# Nanobody variants against a putative pterin-4-alpha-carbinolamine dehydratase

The nanobody covers a mostly helical surface of a putative pterin-4-alpha-carbinolamine dehydratase from Actinomycetes. The patch is rich in charged and polar side chains and takes in the loop at the target's N-terminus. All structures and outcomes here are computed predictions, and real binding may differ.

Target sequence: MSRLLDDEEIARQLRDLPGWERVEGHLVATYESPSFLEAVRLVEWVADEAEQMDHHPFVDIRMARTRWELWTHWRDGITQLDVELAHRIRQRAEATGARVTTAGDADDDGRRRGTPAPGPSTGPR

Starting nanobody: QVQLQESGGGLVQTGGSLRLSCKASGRTSGLGTMAWSRQAPGKQREFVASINLDDGSTYYSGSVKGRFTVSRDNAKETVYLQMNDLKPEDSAVYYCAALLSSFLSDDNELYLYWGRGTQVTVSS

Modelled complex:
């Protein structure tokens, strides 16, 4: 339930989580939803699941993209709770038309290639 | 939530057989692993058998290997535990467990979804 997974256990289980990666002891993935509204609905649905599990993700919403970061804070590592939450996120995202993206693409594209500066209220398209 | 319901328990004589079933319901899309554990009064829950629902591979505890067989239905919503050559020490409440991951494990602490159990009593 809350024991740390070792490196082999994590590697094996990531095979079943396309687009999810281990980054500095955290499980990370980004999904592109069909719209901003659908991205917000994905977050709302996952929030309900996290409450039922008593286990909560970090999430960033940027336009139609949601970046998910999972670890078990009190263990300072990855447990089975993180893997199971990743599966719930993946299953719901896929069922609602979201696609997983590479972590690099999701983090950089909108901000470093001439998008409006964050200060103005011009916001995403 | 994944909900698990065991059935098939009962009273049987030493050397007899029983077949347990575990039906998964609720959010079962993508269930990857199911397992059986058992608990006798005053003892800790003991792993019995597990099955990878994707590829059908199985793992058994040494105490039941050769006597028990775990299997799955075609829909991957029900698993079975065929228990043969039963002994009094097999008497316990049998619990079904599951994960969304296809990770085959004998560690009860990894399983997140559990049934309410079914009693198996093996009489002398």
């Amino acid at each position: 339930m809350s024991r740390l997974l070792d490196d082999e256990e994590i590697a094996r289980q990531l095979r079943d989580l396309p687009g999810w990666e281990r980054v500095e002891g955290h499980l990370v993935a980004t999904y592109e939803s069909p719209s901003f509204l659908e991205a917000v609905r994905l977050v709302e649905w996952v929030a309900d699941e996290a409450e039922q599990m008593d286990h909560h993700p970090f999430v960033d919403i940027r336009m139609a993209r949601t970046r998910w970061e999972l670890w078990t804070h009190w263990r300072d590592g990855i447990t089975q709770l993180d893997v199971e939450l990743a599966h719930r996120i993946r299953q719901r995202a896929e069922a609602t038309g979201a696609r997983v993206t590479t972590a690099g693409d999701a983090d950089d594209d909108g901000r470093r290639r001439g998008t409006p500066a964050p200060g103005p209220s011009t916001g995403p398209r | 939530q994944v909900q698990l319901q065991e059935s098939g328990g009962g009273l049987v004589q030493t050397g007899g057989s029983l077949r347990l079933s575990c039906k998964a319901s609720g959010r079962t899309s993508g269930l990857g692993t199911m397992a059986w554990s058992r608990q006798a009064p005053g003892k800790q829950r003991e792993f019995v058998a597990s099955i990878n629902l994707d590829d059908g591979s199985t793992y058994y505890s040494g105490s039941v290997k050769g006597r028990f067989t775990v299997s799955r239905d075609n829909a991957k919503e029900t698993v079975y535990l065929q228990m043969n050559d039963l002994k009094p020490e097999d008497s316990a409440v049998y619990y079904c467990a599951a994960l969304l991951s296809s990770f085959l494990s004998d560690d009860n602490e990894l399983y997140l979804y559990w049934g309410r159990g079914t009693q198996v009593t093996v009489s002398s």

Numbering runs sequentially along each chain, without an antibody scheme. Every replacement is in the binder, and each variant is compared with the baseline, the best design up to that point.

## Phenylalanine in place of Ser29

Ser29, in CDR1, only grazes the target's Gln91. The binder with phenylalanine here is a stronger predicted hit than the baseline. The ring packs on Gln91, and the binder's Leu100 gains packing on the target's Glu84. The larger side chain probably covers surface that serine cannot reach. Phe29 is carried forward.

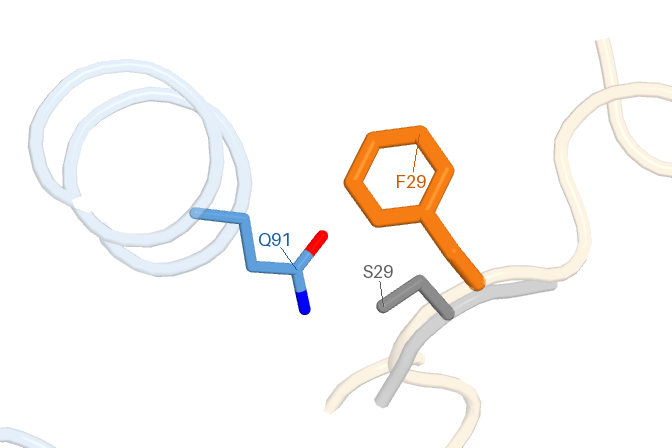
Phenylalanine in place of Ser29 beside Gln91, with the old side chain gray, the new one orange and target residues blue. These views use one predicted model apiece and draw its polar contacts as dashes; the text counts only contacts that most of the models share.

## Threonine in place of Ser101

Ser101, in CDR3, hydrogen-bonds to the target's Gln13 and, through the backbone, to Glu84. My guess from the prediction is that threonine weakens binding. It bonds to Gln13 and Gln80 and packs on His87, but the Glu84 bond goes, as does a backbone bond from the binder's Gly30 to the target's Gln91. The added methyl may shift how the binder sits. Serine stays.

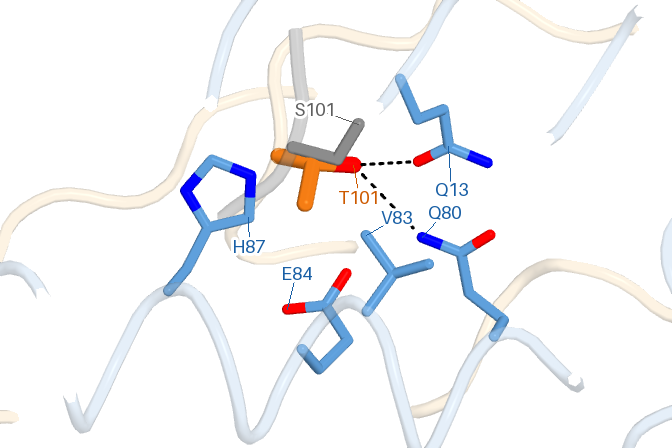
Threonine in place of Ser101, with target Gln13, Gln80, Glu84 and His87.

## Glycine in place of Leu100 and Ser101

In CDR3, Leu100 packs on the target's Glu84, His87 and Arg88, Ser101 bonds to Gln13, and both make backbone hydrogen bonds to Glu84. Against the baseline, the glycine pair likely loses on predicted binding. Gly100 keeps only its backbone bond, and Gly101 makes little contact. Despite some gains elsewhere, losing both side chains plausibly costs packing and loosens the loop. Neither is kept.

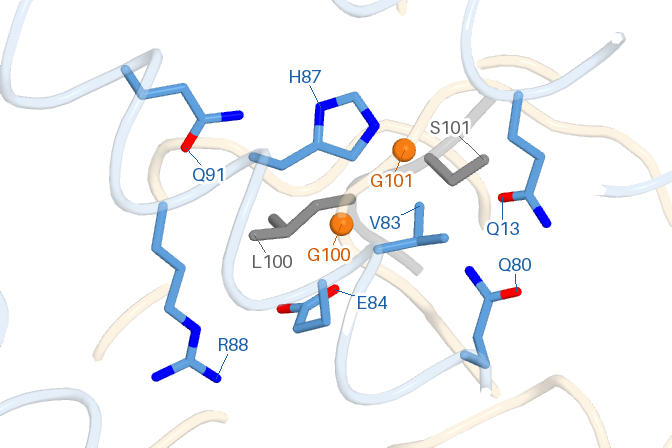
Glycines in place of Leu100 and Ser101, with target Gln13, Glu84, His87 and Arg88.

## Phenylalanine in place of Leu112

Leu112, in CDR3, rests against the target's Leu81 and Glu84. Per the model, phenylalanine probably lowers affinity. The ring keeps Leu81 and reaches Met53 but leaves Glu84, while the binder's Phe29 and Leu100 lose packing on Gln91 and Glu84, respectively. The extra bulk may displace the binder, and leucine stays.

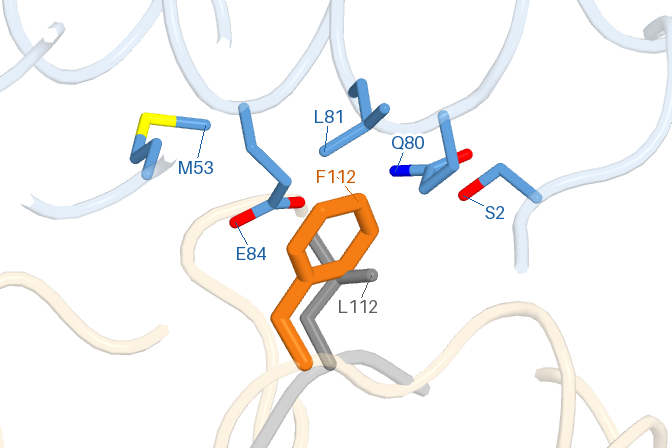
Phenylalanine in place of Leu112, with target Met53, Leu81 and Glu84.

## Asparagine in place of Ser101, leucine in place of Phe103

Ser101 bonds to the target's Gln13 and Glu84, while Phe103, also in CDR3, lies on Glu9, Arg12 and Gln13. In our computational screen, this pair is predicted to weaken binding greatly. No reliable bound arrangement emerges, so contacts cannot explain the loss or assign it to either replacement. Both are dropped.

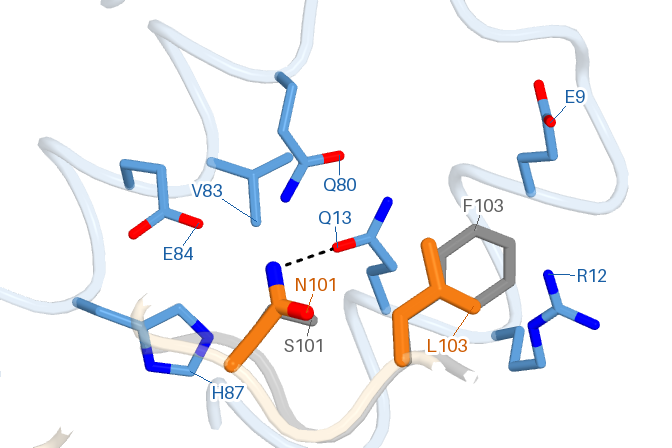
Asparagine in place of Ser101 and leucine in place of Phe103, with target Glu9, Arg12, Gln13 and Glu84.

## Leucine in place of Phe103, phenylalanine in place of Leu110

Phe103 covers the target's Glu9, Arg12 and Gln13, and CDR3's Leu110 packs on Arg3. The short version for this exchange: likely much worse predicted binding. The model cannot place the variant with confidence, and it is discarded. Leu103 is common to this variant and the previous one, which casts suspicion on it without isolating it.

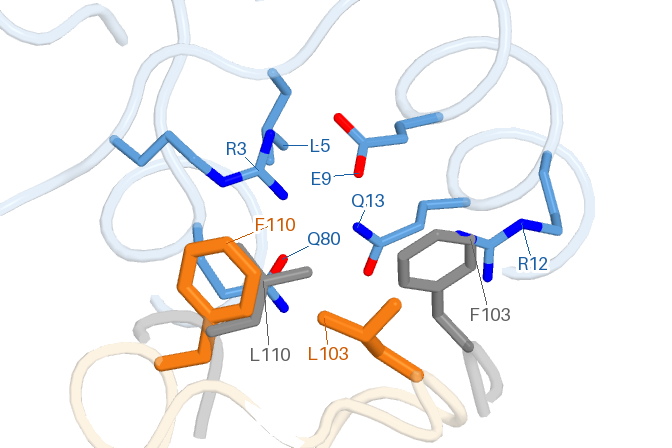
Leucine in place of Phe103 and phenylalanine in place of Leu110, with target Arg3, Glu9, Arg12 and Gln13.

## Asparagine in place of Arg27, threonine in place of Phe103

Arg27, in CDR1, packs on and forms a salt bridge with the target's Glu49, though it lies near the like-charged Arg88. Phe103 spans Glu9, Arg12 and Gln13. The binder with both replacements is a weaker predicted hit than the baseline. Asn27 makes only a hydrogen bond to Glu49, and Thr103 packs on Gln13 alone. Losing the charge pair, the ring's coverage or both could be responsible. The baseline stands.

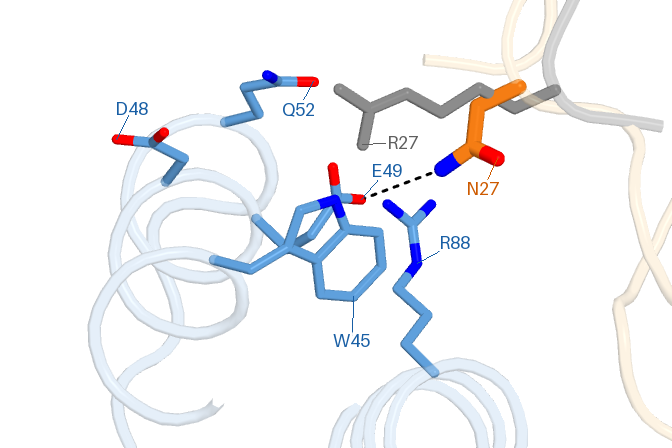
Asparagine in place of Arg27, with target Trp45, Glu49 and Arg88.

## Tyrosine in place of Leu99

Leu99, in CDR3, packs on the target's Gln80 and Glu84. My reading of the prediction is that tyrosine strengthens binding. Tyr99 itself packs only on Gln80, but the binder's Leu110 now reaches the target's Leu5, and its Tyr113 bonds to and packs on Glu84. Ser101 gives up its backbone bond to Glu84. The benefit seems indirect, perhaps a resettling of the loop. Tyr99 joins the baseline.

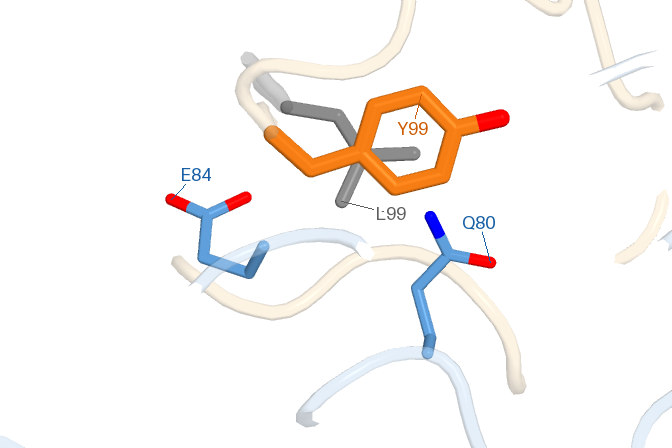
Tyrosine in place of Leu99, with target Gln80 and Glu84.

## Tyrosine in place of Phe103, glutamine in place of Glu109

Phe103 lies on the target's Glu9, Arg12 and Gln13, while CDR3's Glu109 just brushes Met1 and Arg3. Against the baseline, this pair likely wins on predicted binding. Tyr103 covers the same residues, and Gln109 skims Ser2 and Arg3. A ring with a hydroxyl may suit this polar patch, but the contacts do not explain the gain or show which replacement supplies it. Both are carried forward.

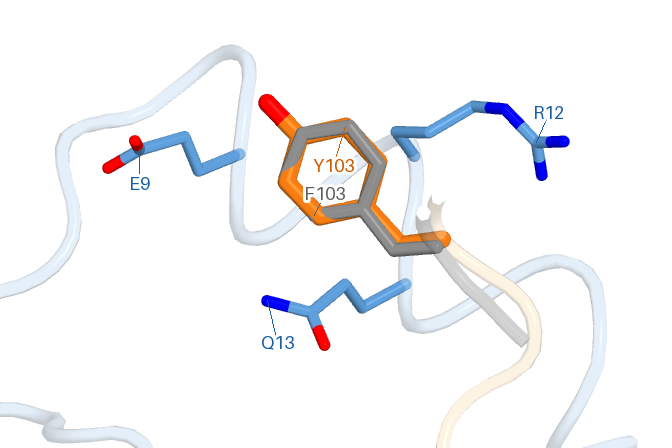
Tyrosine in place of Phe103, with target Glu9, Arg12 and Gln13.

## Threonine in place of Tyr99, tyrosine in place of Ser101

Tyr99 packs on the target's Gln80, and Ser101 hydrogen-bonds to Gln13. Per the model, these replacements probably lower affinity sharply. There is no dependable complex to inspect. A ring may crowd the serine's site, or threonine may be too small to stand in for Tyr99. Neither is retained.

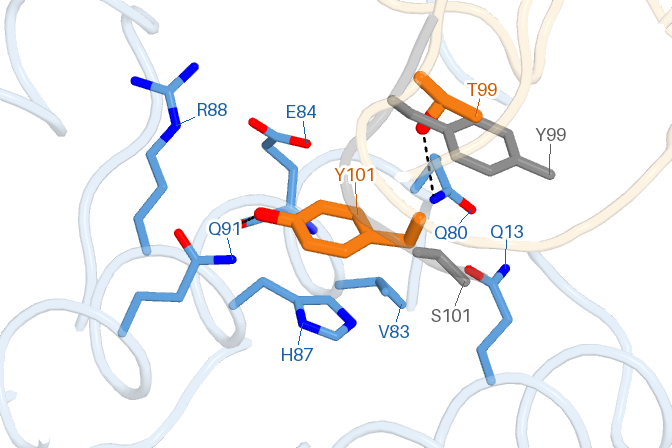
Threonine in place of Tyr99 and tyrosine in place of Ser101, with target Gln13, Gln80, Glu84 and His87.

## Leucine in place of Tyr103, valine in place of Leu112

Tyr103 covers the target's Glu9, Arg12 and Gln13, and Leu112 now touches Gln80, Leu81 and Glu84. In the computed comparison, this pair is predicted to weaken binding. Leu103 retains only Gln13, Val112 loses Gln80, and the binder's Leu110 slips off the target's Leu5. Both smaller side chains cover less surface, so either could contribute. The baseline is unchanged.

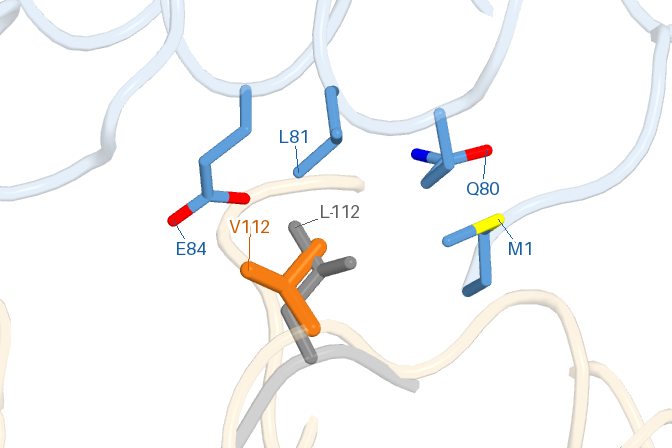
Valine in place of Leu112, with target Gln80, Leu81 and Glu84.

## Glutamate in place of Asp107

Asp107, in CDR3, forms a salt bridge with the target's Arg3. In short, glutamate is expected to bind much worse. The prediction yields no trustworthy placement. Since the charge is the same, the extra methylene may spoil the bridge's geometry or the loop's shape, though no contacts confirm this. Aspartate stays.

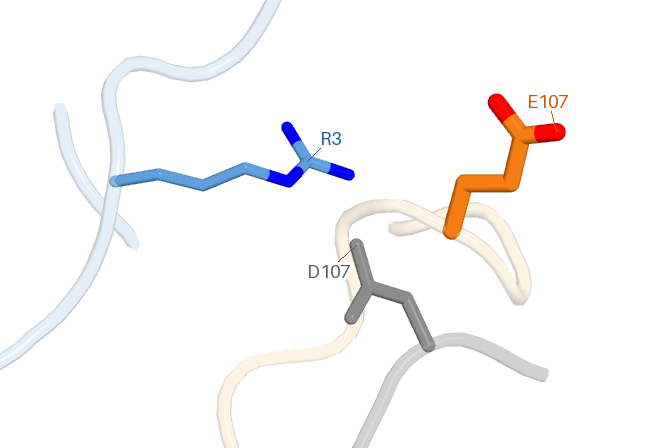
Glutamate in place of Asp107, laid onto the baseline's pose, with target Arg3.

## Isoleucine in place of Leu110, glutamine in place of Tyr113

Leu110 packs on the target's Arg3, Leu5 and Gln80. Tyr113, at the end of CDR3, hydrogen-bonds to Glu84 and Arg88 and packs on Glu84. The binder with both replacements is a far weaker predicted hit than the baseline, and its position on the target is unresolved. Altered branching at 110 or the missing ring at 113 might be the cause. Both are dropped.

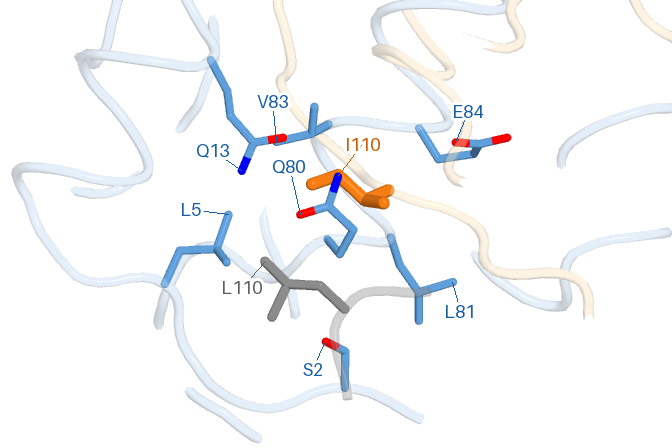
Isoleucine in place of Leu110, laid onto the baseline's pose, with target Leu5, Gln80 and Leu81.

## Serine in place of Gly30, lysine in place of Asp54

In the current baseline, neither Gly30 in CDR1 nor Asp54 in CDR2 holds a consistent contact with the target. Going by the prediction, my guess is that the pair strengthens binding. Ser30 makes a backbone hydrogen bond to the target's Gln91, perhaps because serine is less flexible than glycine. Lys54 finds no lasting partner, but an effect of its reversed charge cannot be excluded. Both are carried forward.

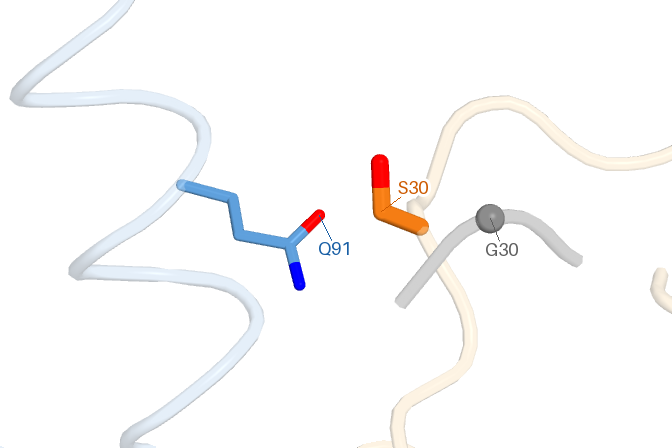
Serine in place of Gly30, with the old binder laid onto the new pose beside target Gln91.

## Aspartate in place of Leu100

Leu100 packs on the target's Glu84, His87 and Arg88 and makes a backbone bond to Glu84. Against the baseline, aspartate likely loses heavily on predicted binding, with no credible docked structure. It probably forfeits nonpolar packing while putting negative charge beside Glu84, costs that nearby Arg88 does not appear to offset. Leucine stays.

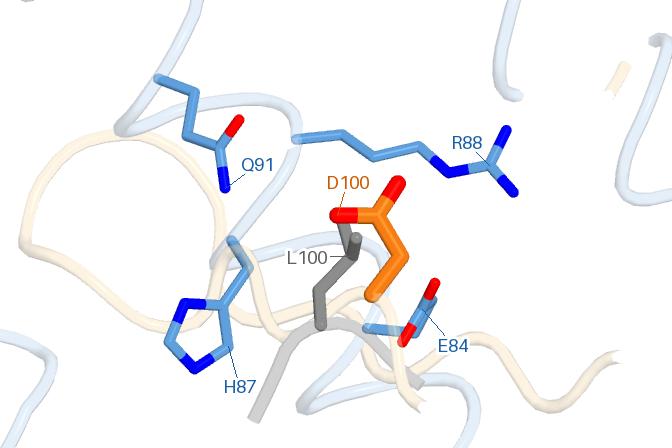
Aspartate in place of Leu100, laid onto the baseline's pose, with target Glu84, His87 and Arg88.

## Tyrosine in place of Ser102, phenylalanine in place of Leu112

Ser102, in CDR3, makes backbone and side-chain hydrogen bonds with the target's Asp16. Leu112 packs on Gln80, Leu81 and Glu84. Per the model, the two rings probably reduce affinity greatly, and no convincing complex forms. Phe112 is already predicted to be unfavorable alone in an earlier baseline, and Tyr102 may add to that by disrupting the Asp16 bonds. Neither is kept.

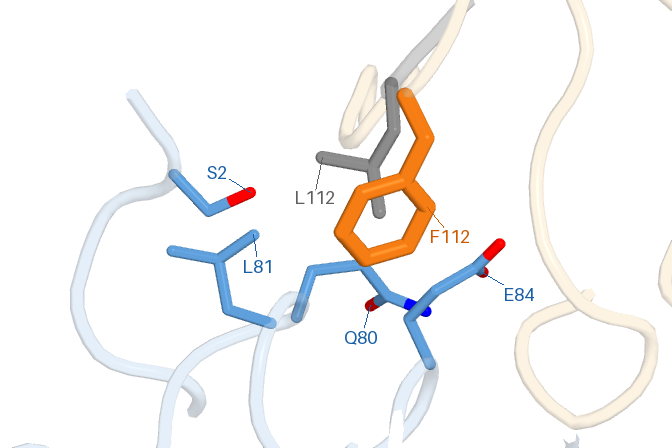
Phenylalanine in place of Leu112, laid onto the baseline's pose, with target Gln80, Leu81 and Glu84.

## What the predictions favor at this surface

The best design carries Phe29, Ser30, Lys54, Tyr99, Tyr103 and Gln109. It is predicted to bind far better than the start, with a confidently modelled interface.

Final sequence: QVQLQESGGGLVQTGGSLRLSCKASGRTFSLGTMAWSRQAPGKQREFVASINLKDGSTYYSGSVKGRFTVSRDNAKETVYLQMNDLKPEDSAVYYCAAYLSSYLSDDNQLYLYWGRGTQVTVSS

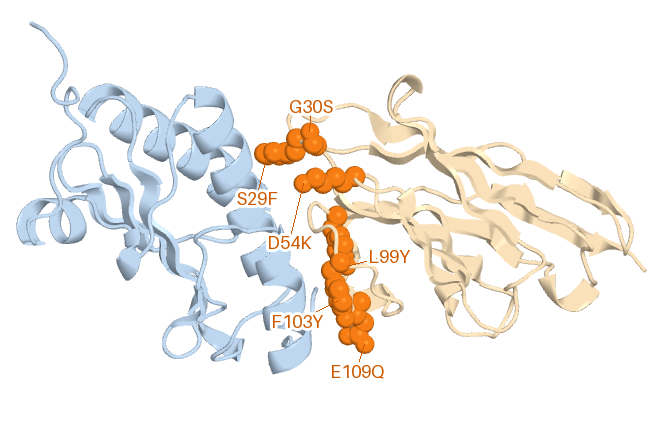
The final complex, with the target pale blue, the binder pale orange and side chains that differ from the start as orange spheres.

CDR3 carries most of the interface, and the predictions favor laying rings and leucines across the target's long polar side chains. That means an aromatic at binder position 103 over Glu9, Arg12 and Gln13, tyrosine at 99 on Gln80, and leucine at 100 on Glu84, His87 and Arg88. Leu110 covers the target's Arg3, Leu5 and Gln80, and Leu112 covers Gln80, Leu81 and Glu84. In CDR1, Phe29 ends up against the target's Trp45, Glu49 and Arg88, while Ser30 bonds through the backbone to Gln91.

The favored polar contacts pair the binder's Ser101 with Gln13, Ser102 with Asp16, Asp107 with Arg3, and Tyr113 with Glu84 and Arg88. The evidence for positions 102, 103, 110 and 113 is less direct, since they change only alongside other residues.

The predictions argue against aspartate at 100, glycines at 100 and 101 together, anything larger than serine at 101, a non-aromatic residue at 103 and phenylalanine at 112. Even conservative replacements call for caution, since glutamate at 107 keeps the charge yet is expected to bind much worse.